# Remodelling a minibinder for Trafficking protein particle complex subunit 2-like protein

The target was Trafficking protein particle complex subunit 2-like protein from fabids.

Target sequence: MIVCVAVVGHQNNPLYIQSFTEADDALKLHHIVHCSLDVVDERVNNPKKSGPMLNETFLGLLYPIENYKVYGYLTNTKVKFILVTTDLDVKDADVRNFFRRFHAAYVDAVSNPFHVPGKKITSRTFAERVSTIVKSFGFSSAG

Starting binder: SKLRRKIKVILEIIQSLVKKLFKKYGVNLTKIFKKLKKKLKKNEDNEEEAIKIIKKAEKKMFKRLKKKKERKLLKRYKYFIEYILEV

Predicted structure:
């Protein structure tokens, strides 16, 4: 189950954070996203990992914390996507498919001529697409 | 409260910053953090005042940080605090 998704700019500035918990943990997930940036920066600055092409884009599991798993994706423009899940048996293929769809939604949102590069994403269409992608992930993975 | 929950998370974020600045650069901001925590607890029901208190504390921390790397780290934390306040 996806509990949070985020877009973080090149300068580590949050551009979009959406939690899918109405619970007391929604704001805690913002902090978890922030902490994940240290792991992303470490992996970007230490490129001796295996798999040259795919690993530069899909970062995989960044770290587990409490009942959450945190996954990362890096665009060619150094924008970061963060995905936070609760499920222990999340398949890498499902996470990769999520990021592919999420990246497409992001590109559409920032291609709008009224969007200011490097600023927060305020598109309602983007938020709706993200919600749809998140719902299809839980349906596909959990049954 | 929504504001009280934001304050709790923001204090956790700032505490993390204070610890990291001490570990990496030997900068001690504990006094500023303690004053911030006390002032925010007195203003848990006033969002405008809470924002002013947070921004004032950030300014004080910035003045104490002499090096570019220290100020860059504060800026990263400041971005997330500001985002949380707008949620």
């Amino acid at each position: 189950m996806i509990v949070c998704v985020a877009v973080v700019g090149h300068q580590n500035n949050p551009l979009y954070i959406q939690s899918f918990t109405e619970a007391d943990d929604a704001l805690k997930l913002h902090h978890i996203v922030h902490c994940s940036l240290d792991v992303v920066d470490e992996r970007v600055n230490n490129p001796k990992k295996s798999g040259p092409m795919l690993n530069e884009t899909f970062l995989g599991l960044l770290y587990p914390i409490e009942n959450y798993k945190v996954y990362g994706y890096l665009t060619n423009t150094k924008v970061k996507f963060i995905l936070v899940t609760t499920d222990l048996d999340v398949k890498d293929a499902d996470v990769r498919n999520f990021f592919r769809r999420f990246h497409a939604a992001y590109v559409d949102a920032v291609s709008n001529p009224f969007h200011v590069p490097g600023k927060k994403i305020t598109s309602r269409t983007f938020a709706e697409r993200v919600s749809t992608i998140v719902k299809s992930f839980g349906f596909s993975s959990a049954g | 409260s929504k504001l009280r929950r934001k304050i709790k998370v923001i204090l956790e974020i700032i505490q993390s910053l204070v610890k990291k600045l001490f570990k990496k650069y030997g900068v001690n901001l504990t006094k500023i953090f303690k004053k911030l925590k006390k002032k925010l607890k007195k203003n848990e029901d006033n969002e405008e005042e809470a924002i002013k208190i947070i921004k004032k504390a950030e300014k004080k921390m910035f003045k104490r940080l002499k090096k570019k790397k220290e100020r860059k780290l504060l800026k990263r934390y400041k971005y997330f605090i500001e985002y949380i306040l707008e949620v």

All structures and effects on binding described here were computed, not measured.

## Round 1: Y77->R/E86->D

With Y77->R/E86->D, binding was expected to decrease relative to the starting design, our first reference. On binder helix 4, Y77 had rested against target H34, and E86 had formed a salt bridge with target K120. The variant could not be placed reliably on the target, so neither new contacts nor the responsible replacement could be identified.

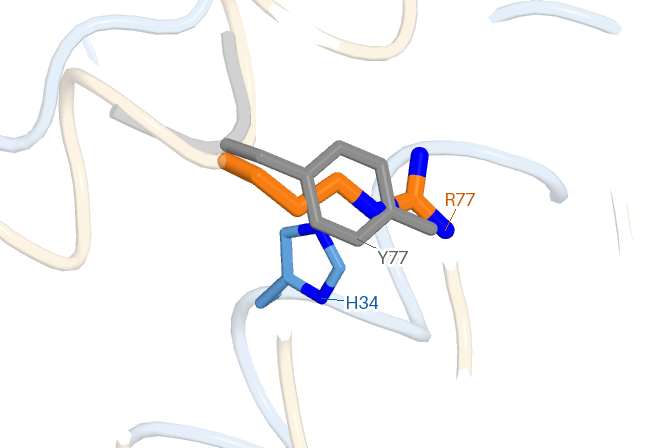
Y77->R near target H34, with the old side chain in gray, the new one in orange and target residues in blue. Here and below, any dashes link polar atoms that lie close in one sampled model; the discussion ignores those that don't recur across predictions.

## Round 2: K2->N/R76->K

Our calculations indicated that K2->N/R76->K strongly disfavored complex formation, and the binder's position became uncertain. K2, on helix 1, had made no lasting contact. R76, on helix 4, had touched target N12, hydrogen-bonded to H34 and formed a salt bridge with D38. Lysine keeps the charge but lacks arginine's broad hydrogen-bonding group, a possible explanation that this pair could not establish.

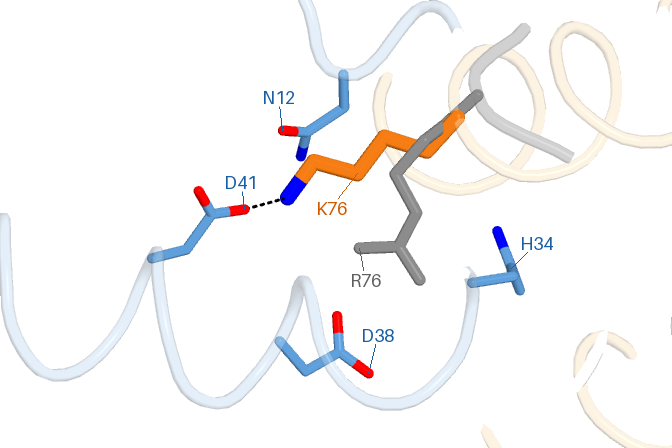
R76->K beside target N12, H34, D38 and D41.

## Round 3: R76->E

For R76->E, the predicted outcome was a loss of affinity, again without a dependable bound structure. Glutamate could not reproduce the salt bridge to target D38, and its negative charge was probably unwelcome near that acidic residue.

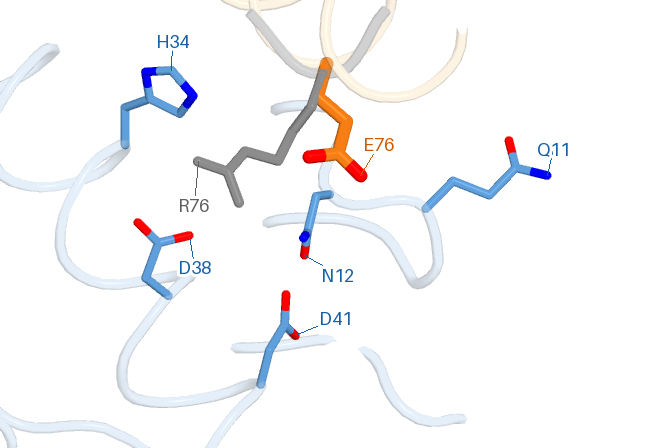
R76->E beside target N12, H34, D38 and D41.

## Round 4: I84->Y/E86->R

Once I84->Y/E86->R was introduced, binding was expected to stay about level with the reference. On helix 4, Y84 kept the isoleucine's contact with target H30 and also reached L27, while R86 replaced the salt bridge to target K120 with a like-charge encounter. The effects may have cancelled, or both may have been small. Neither replacement was kept.

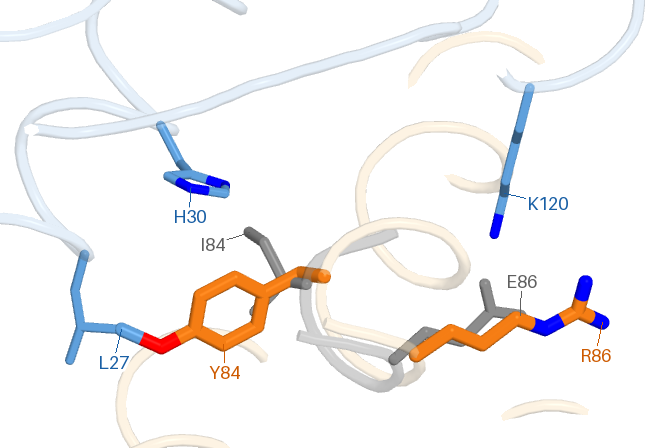
I84->Y/E86->R with target L27, H30 and K120.

## Round 5: Y83->V

The calculations found Y83->V roughly neutral toward complex formation. On helix 4, Y83 had lain against target P14, Y16, I17, H30 and K120 and hydrogen-bonded to the I17 backbone. Valine retained only P14 and H30. Meanwhile, binder R76 reached target L37, and binder I84 and V87 reached L27, perhaps compensating. The reference kept its tyrosine.

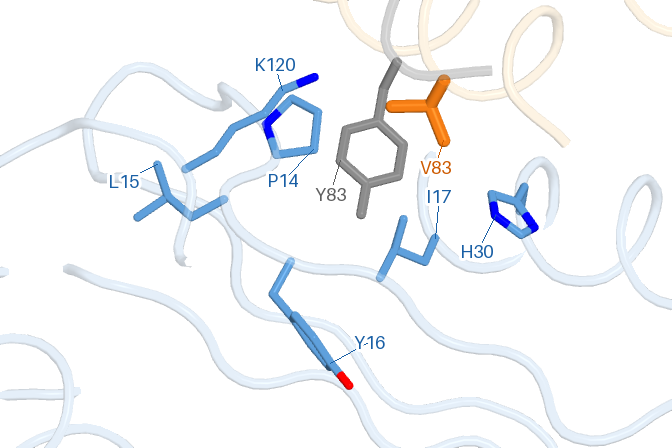
Y83->V with target P14, Y16, I17, H30 and K120.

## Round 6: I13->M

The prediction for I13->M was a large gain of affinity, making this the new reference. On helix 1, isoleucine had touched target H31, whereas the longer, more flexible methionine spanned H31 and H34. Binder R76 also gained target L37 and binder F80 gained V8, although Y83 lost Y16. The extra reach may have seated the binder better along the target's histidine-bearing helix.

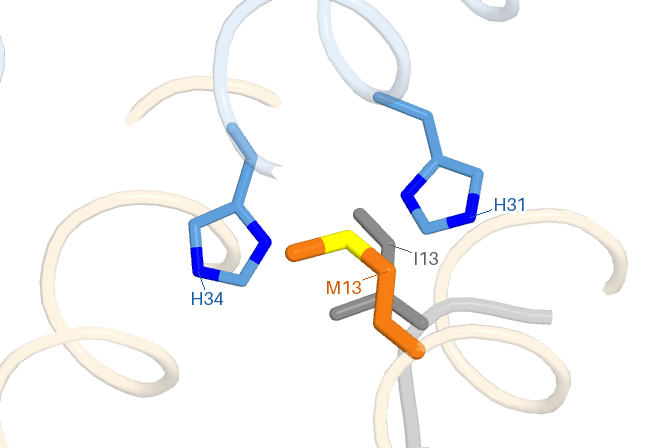
I13->M beside target H31 and H34.

## Round 7: R76->K/F80->G

With R76->K/F80->G, binding was expected to fall far below the reference, and no reliable bound arrangement emerged. F80, on helix 4, had nestled among target V8, P14, I17, V33, H34 and L37. Glycine offers nothing to fill that largely hydrophobic pocket and tends to destabilize helices. Because R76 changed too, the loss could not be assigned to glycine alone.

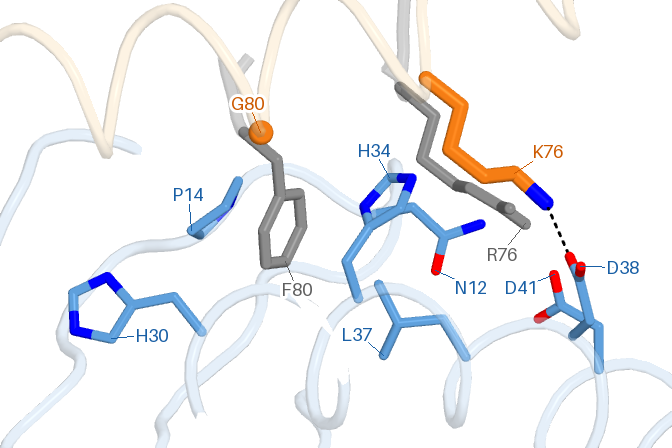
R76->K/F80->G with target N12, P14, H34, L37 and D38.

## Round 8: R5->A/K20->L

Our calculations indicated that R5->A/K20->L disfavored complex formation. These helix 1 residues had formed salt bridges, R5 with target D24 and K20 with target D38. Alanine only grazed target L27, and leucine found no stable partner. Binder Y83 regained target Y16, but this apparently could not offset the loss of charge pairing.

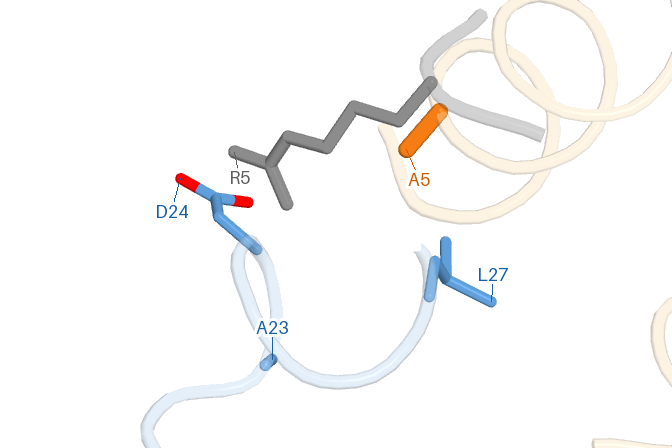
R5->A near target A23, D24 and L27.

## Round 9: Y79->V

For Y79->V, a loss of affinity was predicted. Both side chains touched target N13 from helix 4, but elsewhere binder R76 lost target L37 and F80 lost V8. The short, branched valine, which is also a modest helix former, may have supported its neighbours less well.

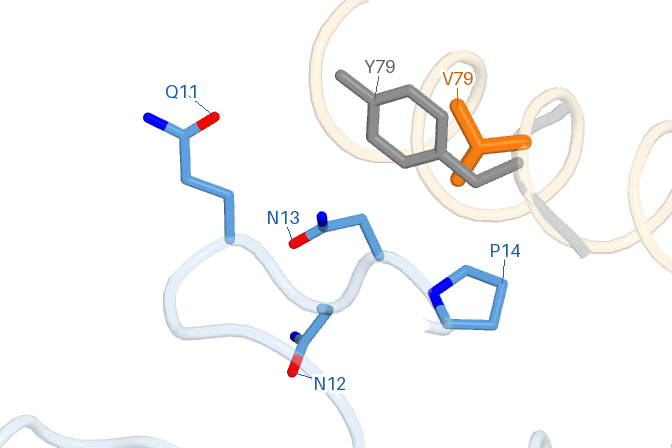
Y79->V beside the target loop from Q11 to P14.

## Round 10: V9->M/F80->W

Once V9->M/F80->W was introduced, binding was expected to increase, and the variant became the reference. On helix 1, M9 added target H31 to valine's contact with L27. W80 kept phenylalanine's pocket contacts and added a hydrogen bond to the target N12 backbone, which its ring NH makes possible. Binder I84 gained target L27, while M13 lost both histidines and R76 lost L37. Either replacement, or both, could have produced the gain.

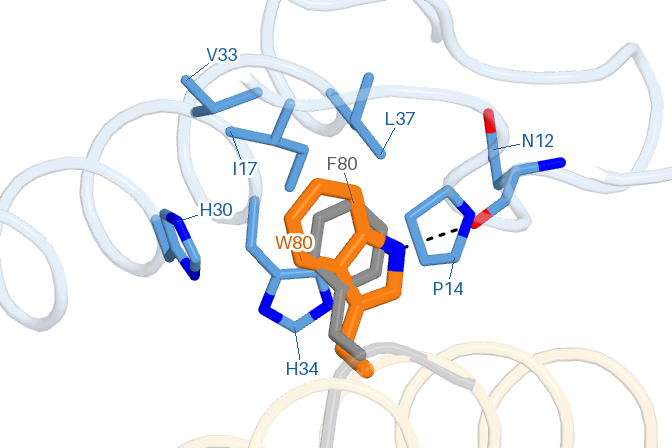
F80->W among target N12, P14, I17, V33, H34 and L37.

## Round 11: Y79->N/Y83->W

The calculations found Y79->N/Y83->W about neutral toward complex formation, so the reference stood. Y79 had by now been hydrogen-bonding to target Q11 as well as touching N13, whereas asparagine only brushed N13 and P14. W83 gained target L15 and Y16 but gave up H30 and the I17 backbone hydrogen bond. A loss at one position may have masked a gain at the other.

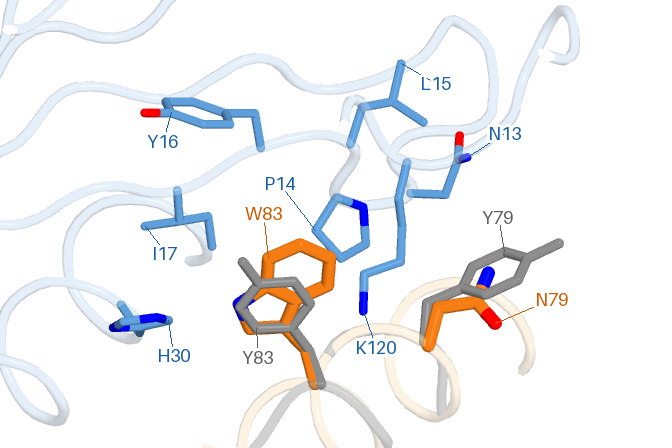
Y79->N/Y83->W with target N13, P14, L15, Y16 and I17.

## Round 12: K2->F

For K2->F, essentially no change in affinity was predicted. Unlike lysine, phenylalanine settled against target A23 and L27. Binder E86 paired with target K120 and V87 touched H30, but M9 lost L27. The ring may simply have taken over a surface that was already covered, and it was not carried forward.

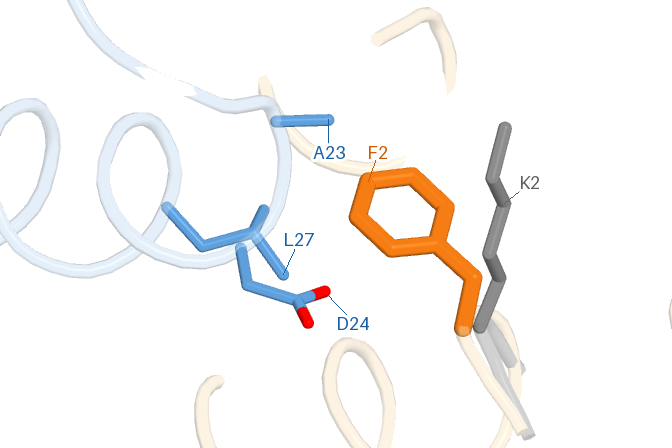
K2->F near target A23, D24 and L27.

## Round 13: M9->L/R76->V

With M9->L/R76->V, binding was expected to drop sharply relative to the reference. L9 preserved methionine's contacts with target L27 and H31. V76 kept only target N12, losing both the H34 interactions and the D38 salt bridge. Binder I84 also lost target L27, while E86 gained K120. The contacts pointed to position 76 as the likelier cause.

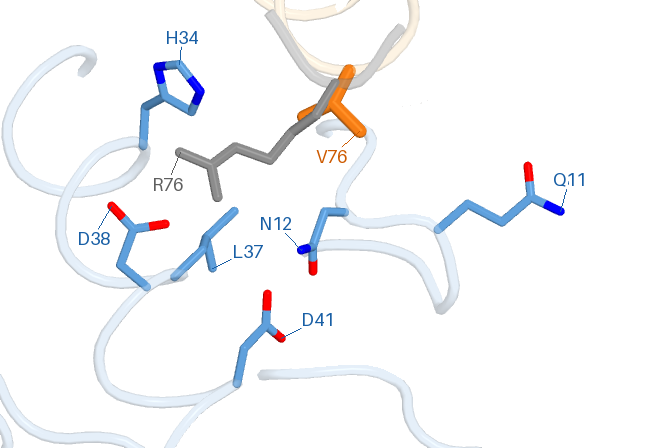
R76->V beside target N12, H34 and D38.

## Round 14: R5->S/Y83->W

Our calculations indicated that R5->S/Y83->W favored complex formation, and it became the reference. Serine gave up the salt bridge to target D24 and barely reached L27. W83 again traded target H30 and the backbone hydrogen bond for L15 and Y16, retaining P14, I17 and K120. Its broad ring may have suited this strand surface, but it was never tested alone. The D24 bridge, at least, appeared dispensable.

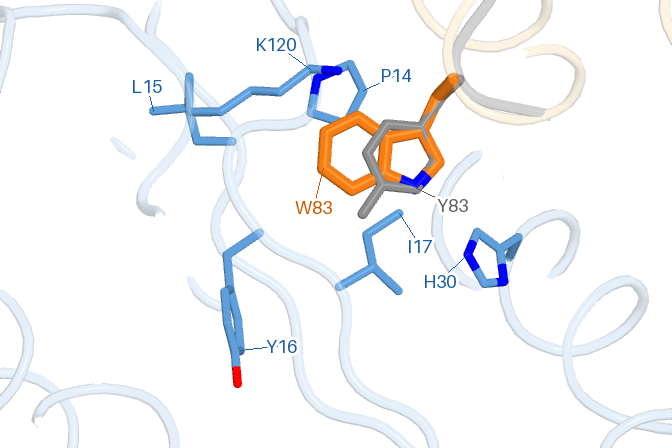
Y83->W with target P14, L15, Y16, I17 and K120.

## Round 15: R76->E/Y79->R

The predicted outcome of R76->E/Y79->R was a loss of affinity. E76 still touched target N12 and hydrogen-bonded to H34, but lost the packing against H34 and the bridge to D38. R79 kept target N13 without tyrosine's hydrogen bond to Q11. Either loss could have contributed.

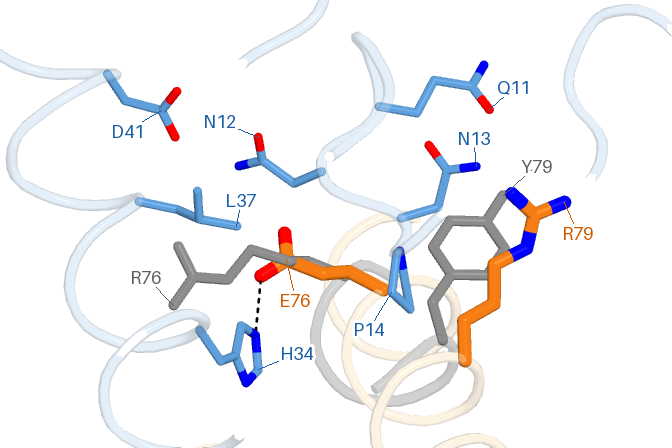
R76->E/Y79->R with target Q11, N12, N13 and H34.

## Round 16: R76->E

With R76->E alone, binding was again expected to decrease. The hydrogen bond to target H34 survived, while the H34 packing and D38 salt bridge did not. Elsewhere, binder K6 replaced M9 against target L27, and V87 reached H30. Echoing round 3, this suggested that a hydrogen bond could not substitute for arginine's charge and shape.

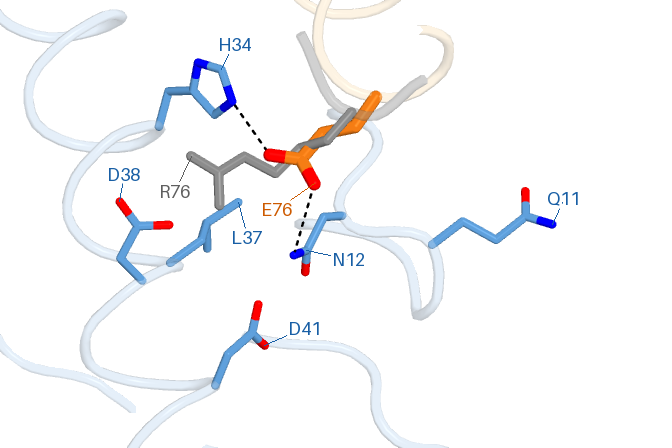
R76->E with target N12, H34, D38 and D41.

## Round 17: W80->L/W83->Y

The calculations indicated that W80->L/W83->Y strongly disfavored complex formation, leaving the binder without a credible placement. Leucine is smaller than tryptophan and cannot donate its hydrogen bond to the target N12 backbone. Since Y83 had been tolerated in earlier references, an underfilled pocket at binder position 80 seemed the likelier cause.

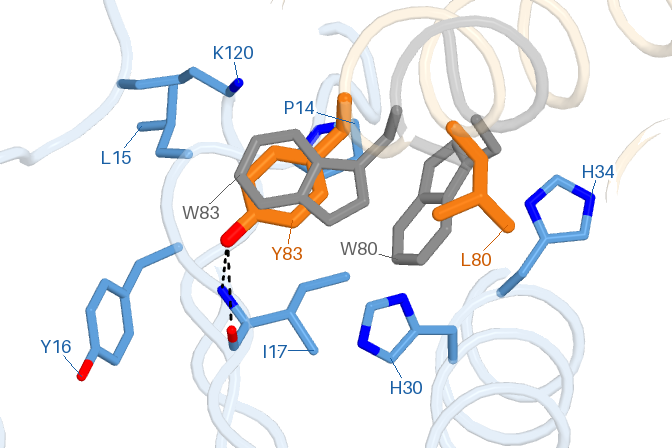
W80->L/W83->Y with target P14, Y16, I17, H30 and H34.

## Round 18: W80->Y/I84->S

For W80->Y/I84->S, a large loss of affinity was predicted. Y80 kept the hydrogen bond to the target N12 backbone and touched P14, I17, H34 and L37, but lost V8, H30 and V33. S84 only skimmed target L27, against which isoleucine had rested, and binder Y79 gained P14. Reduced hydrophobic packing at either replaced position could have explained the drop.

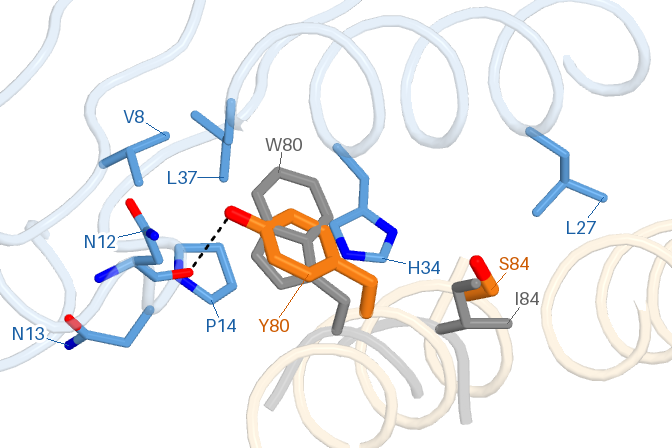
W80->Y/I84->S with target V8, N12, P14, L27 and L37.

## Round 19: K6->R/W83->N

Once K6->R/W83->N was introduced, binding was expected to stay about level, so the reference stood. On helix 1, both lysine and arginine made only marginal contact with target L27. N83 kept target P14 and hydrogen-bonded to K120, but abandoned L15, Y16 and I17. The new bond may have compensated, although, as in round 5, a large ring here appeared optional.

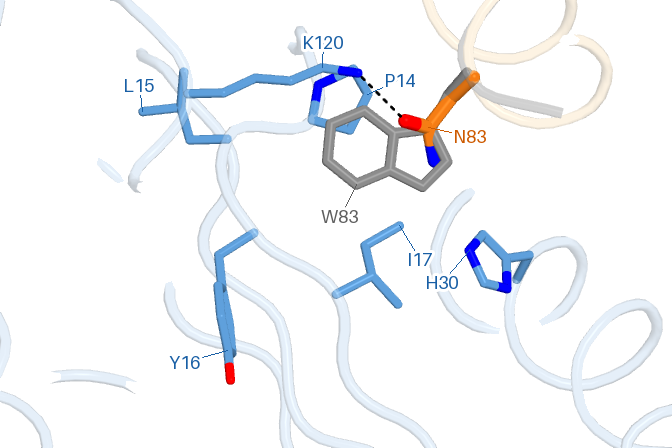
W83->N with target P14, L15, Y16, I17 and K120.

## The final design

The best design came from round 14 and carried R5->S/V9->M/I13->M/Y83->W along with F80->W. It was predicted to bind far better than the start, with a confidently modelled interface.

Final binder: SKLRSKIKMILEMIQSLVKKLFKKYGVNLTKIFKKLKKKLKKNEDNEEEAIKIIKKAEKKMFKRLKKKKERKLLKRYKYWIEWILEV

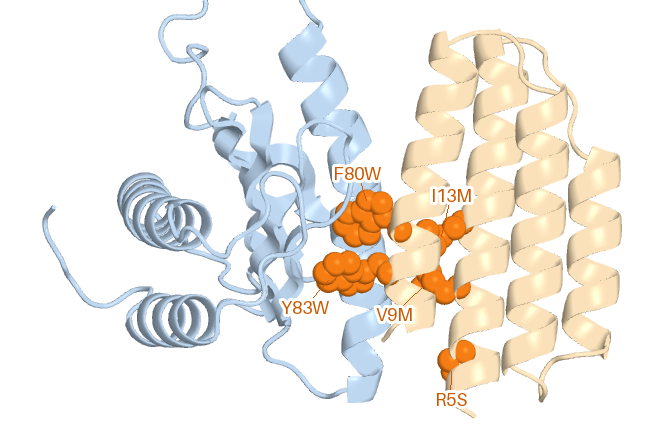
The whole final complex, with the target in pale blue, the binder in pale orange and side chains that differ from the start as orange spheres.

## What the predictions favor

The predictions favored an interface built around binder positions 76 and 80. Position 76 called for arginine, engaging target H34 and D38: glutamate lowered predicted affinity on its own, and every variant containing lysine or valine fared much worse. Position 80 suited a large hydrophobic aromatic, tryptophan or phenylalanine, in the pocket lined by target V8, P14, I17, V33, H34 and L37. Glycine, leucine and tyrosine there accompanied large predicted losses, though always with a second replacement.

On helix 1, methionine at 13 gave the only isolated gain, even though its direct contacts later disappeared. The best design also had M9 against target L27 and H31, and K20 paired with D38. On helix 4, the predictions favored keeping Y79 by the target's Q11 and N13 and, less certainly, Y77 against H34 and a bulky residue at 84 against L27. Binder positions 2, 5, 6, 83 and 86 appeared more forgiving. The main things to avoid were removing the positive charges facing target D38 and shrinking the side chain that filled the hydrophobic pocket.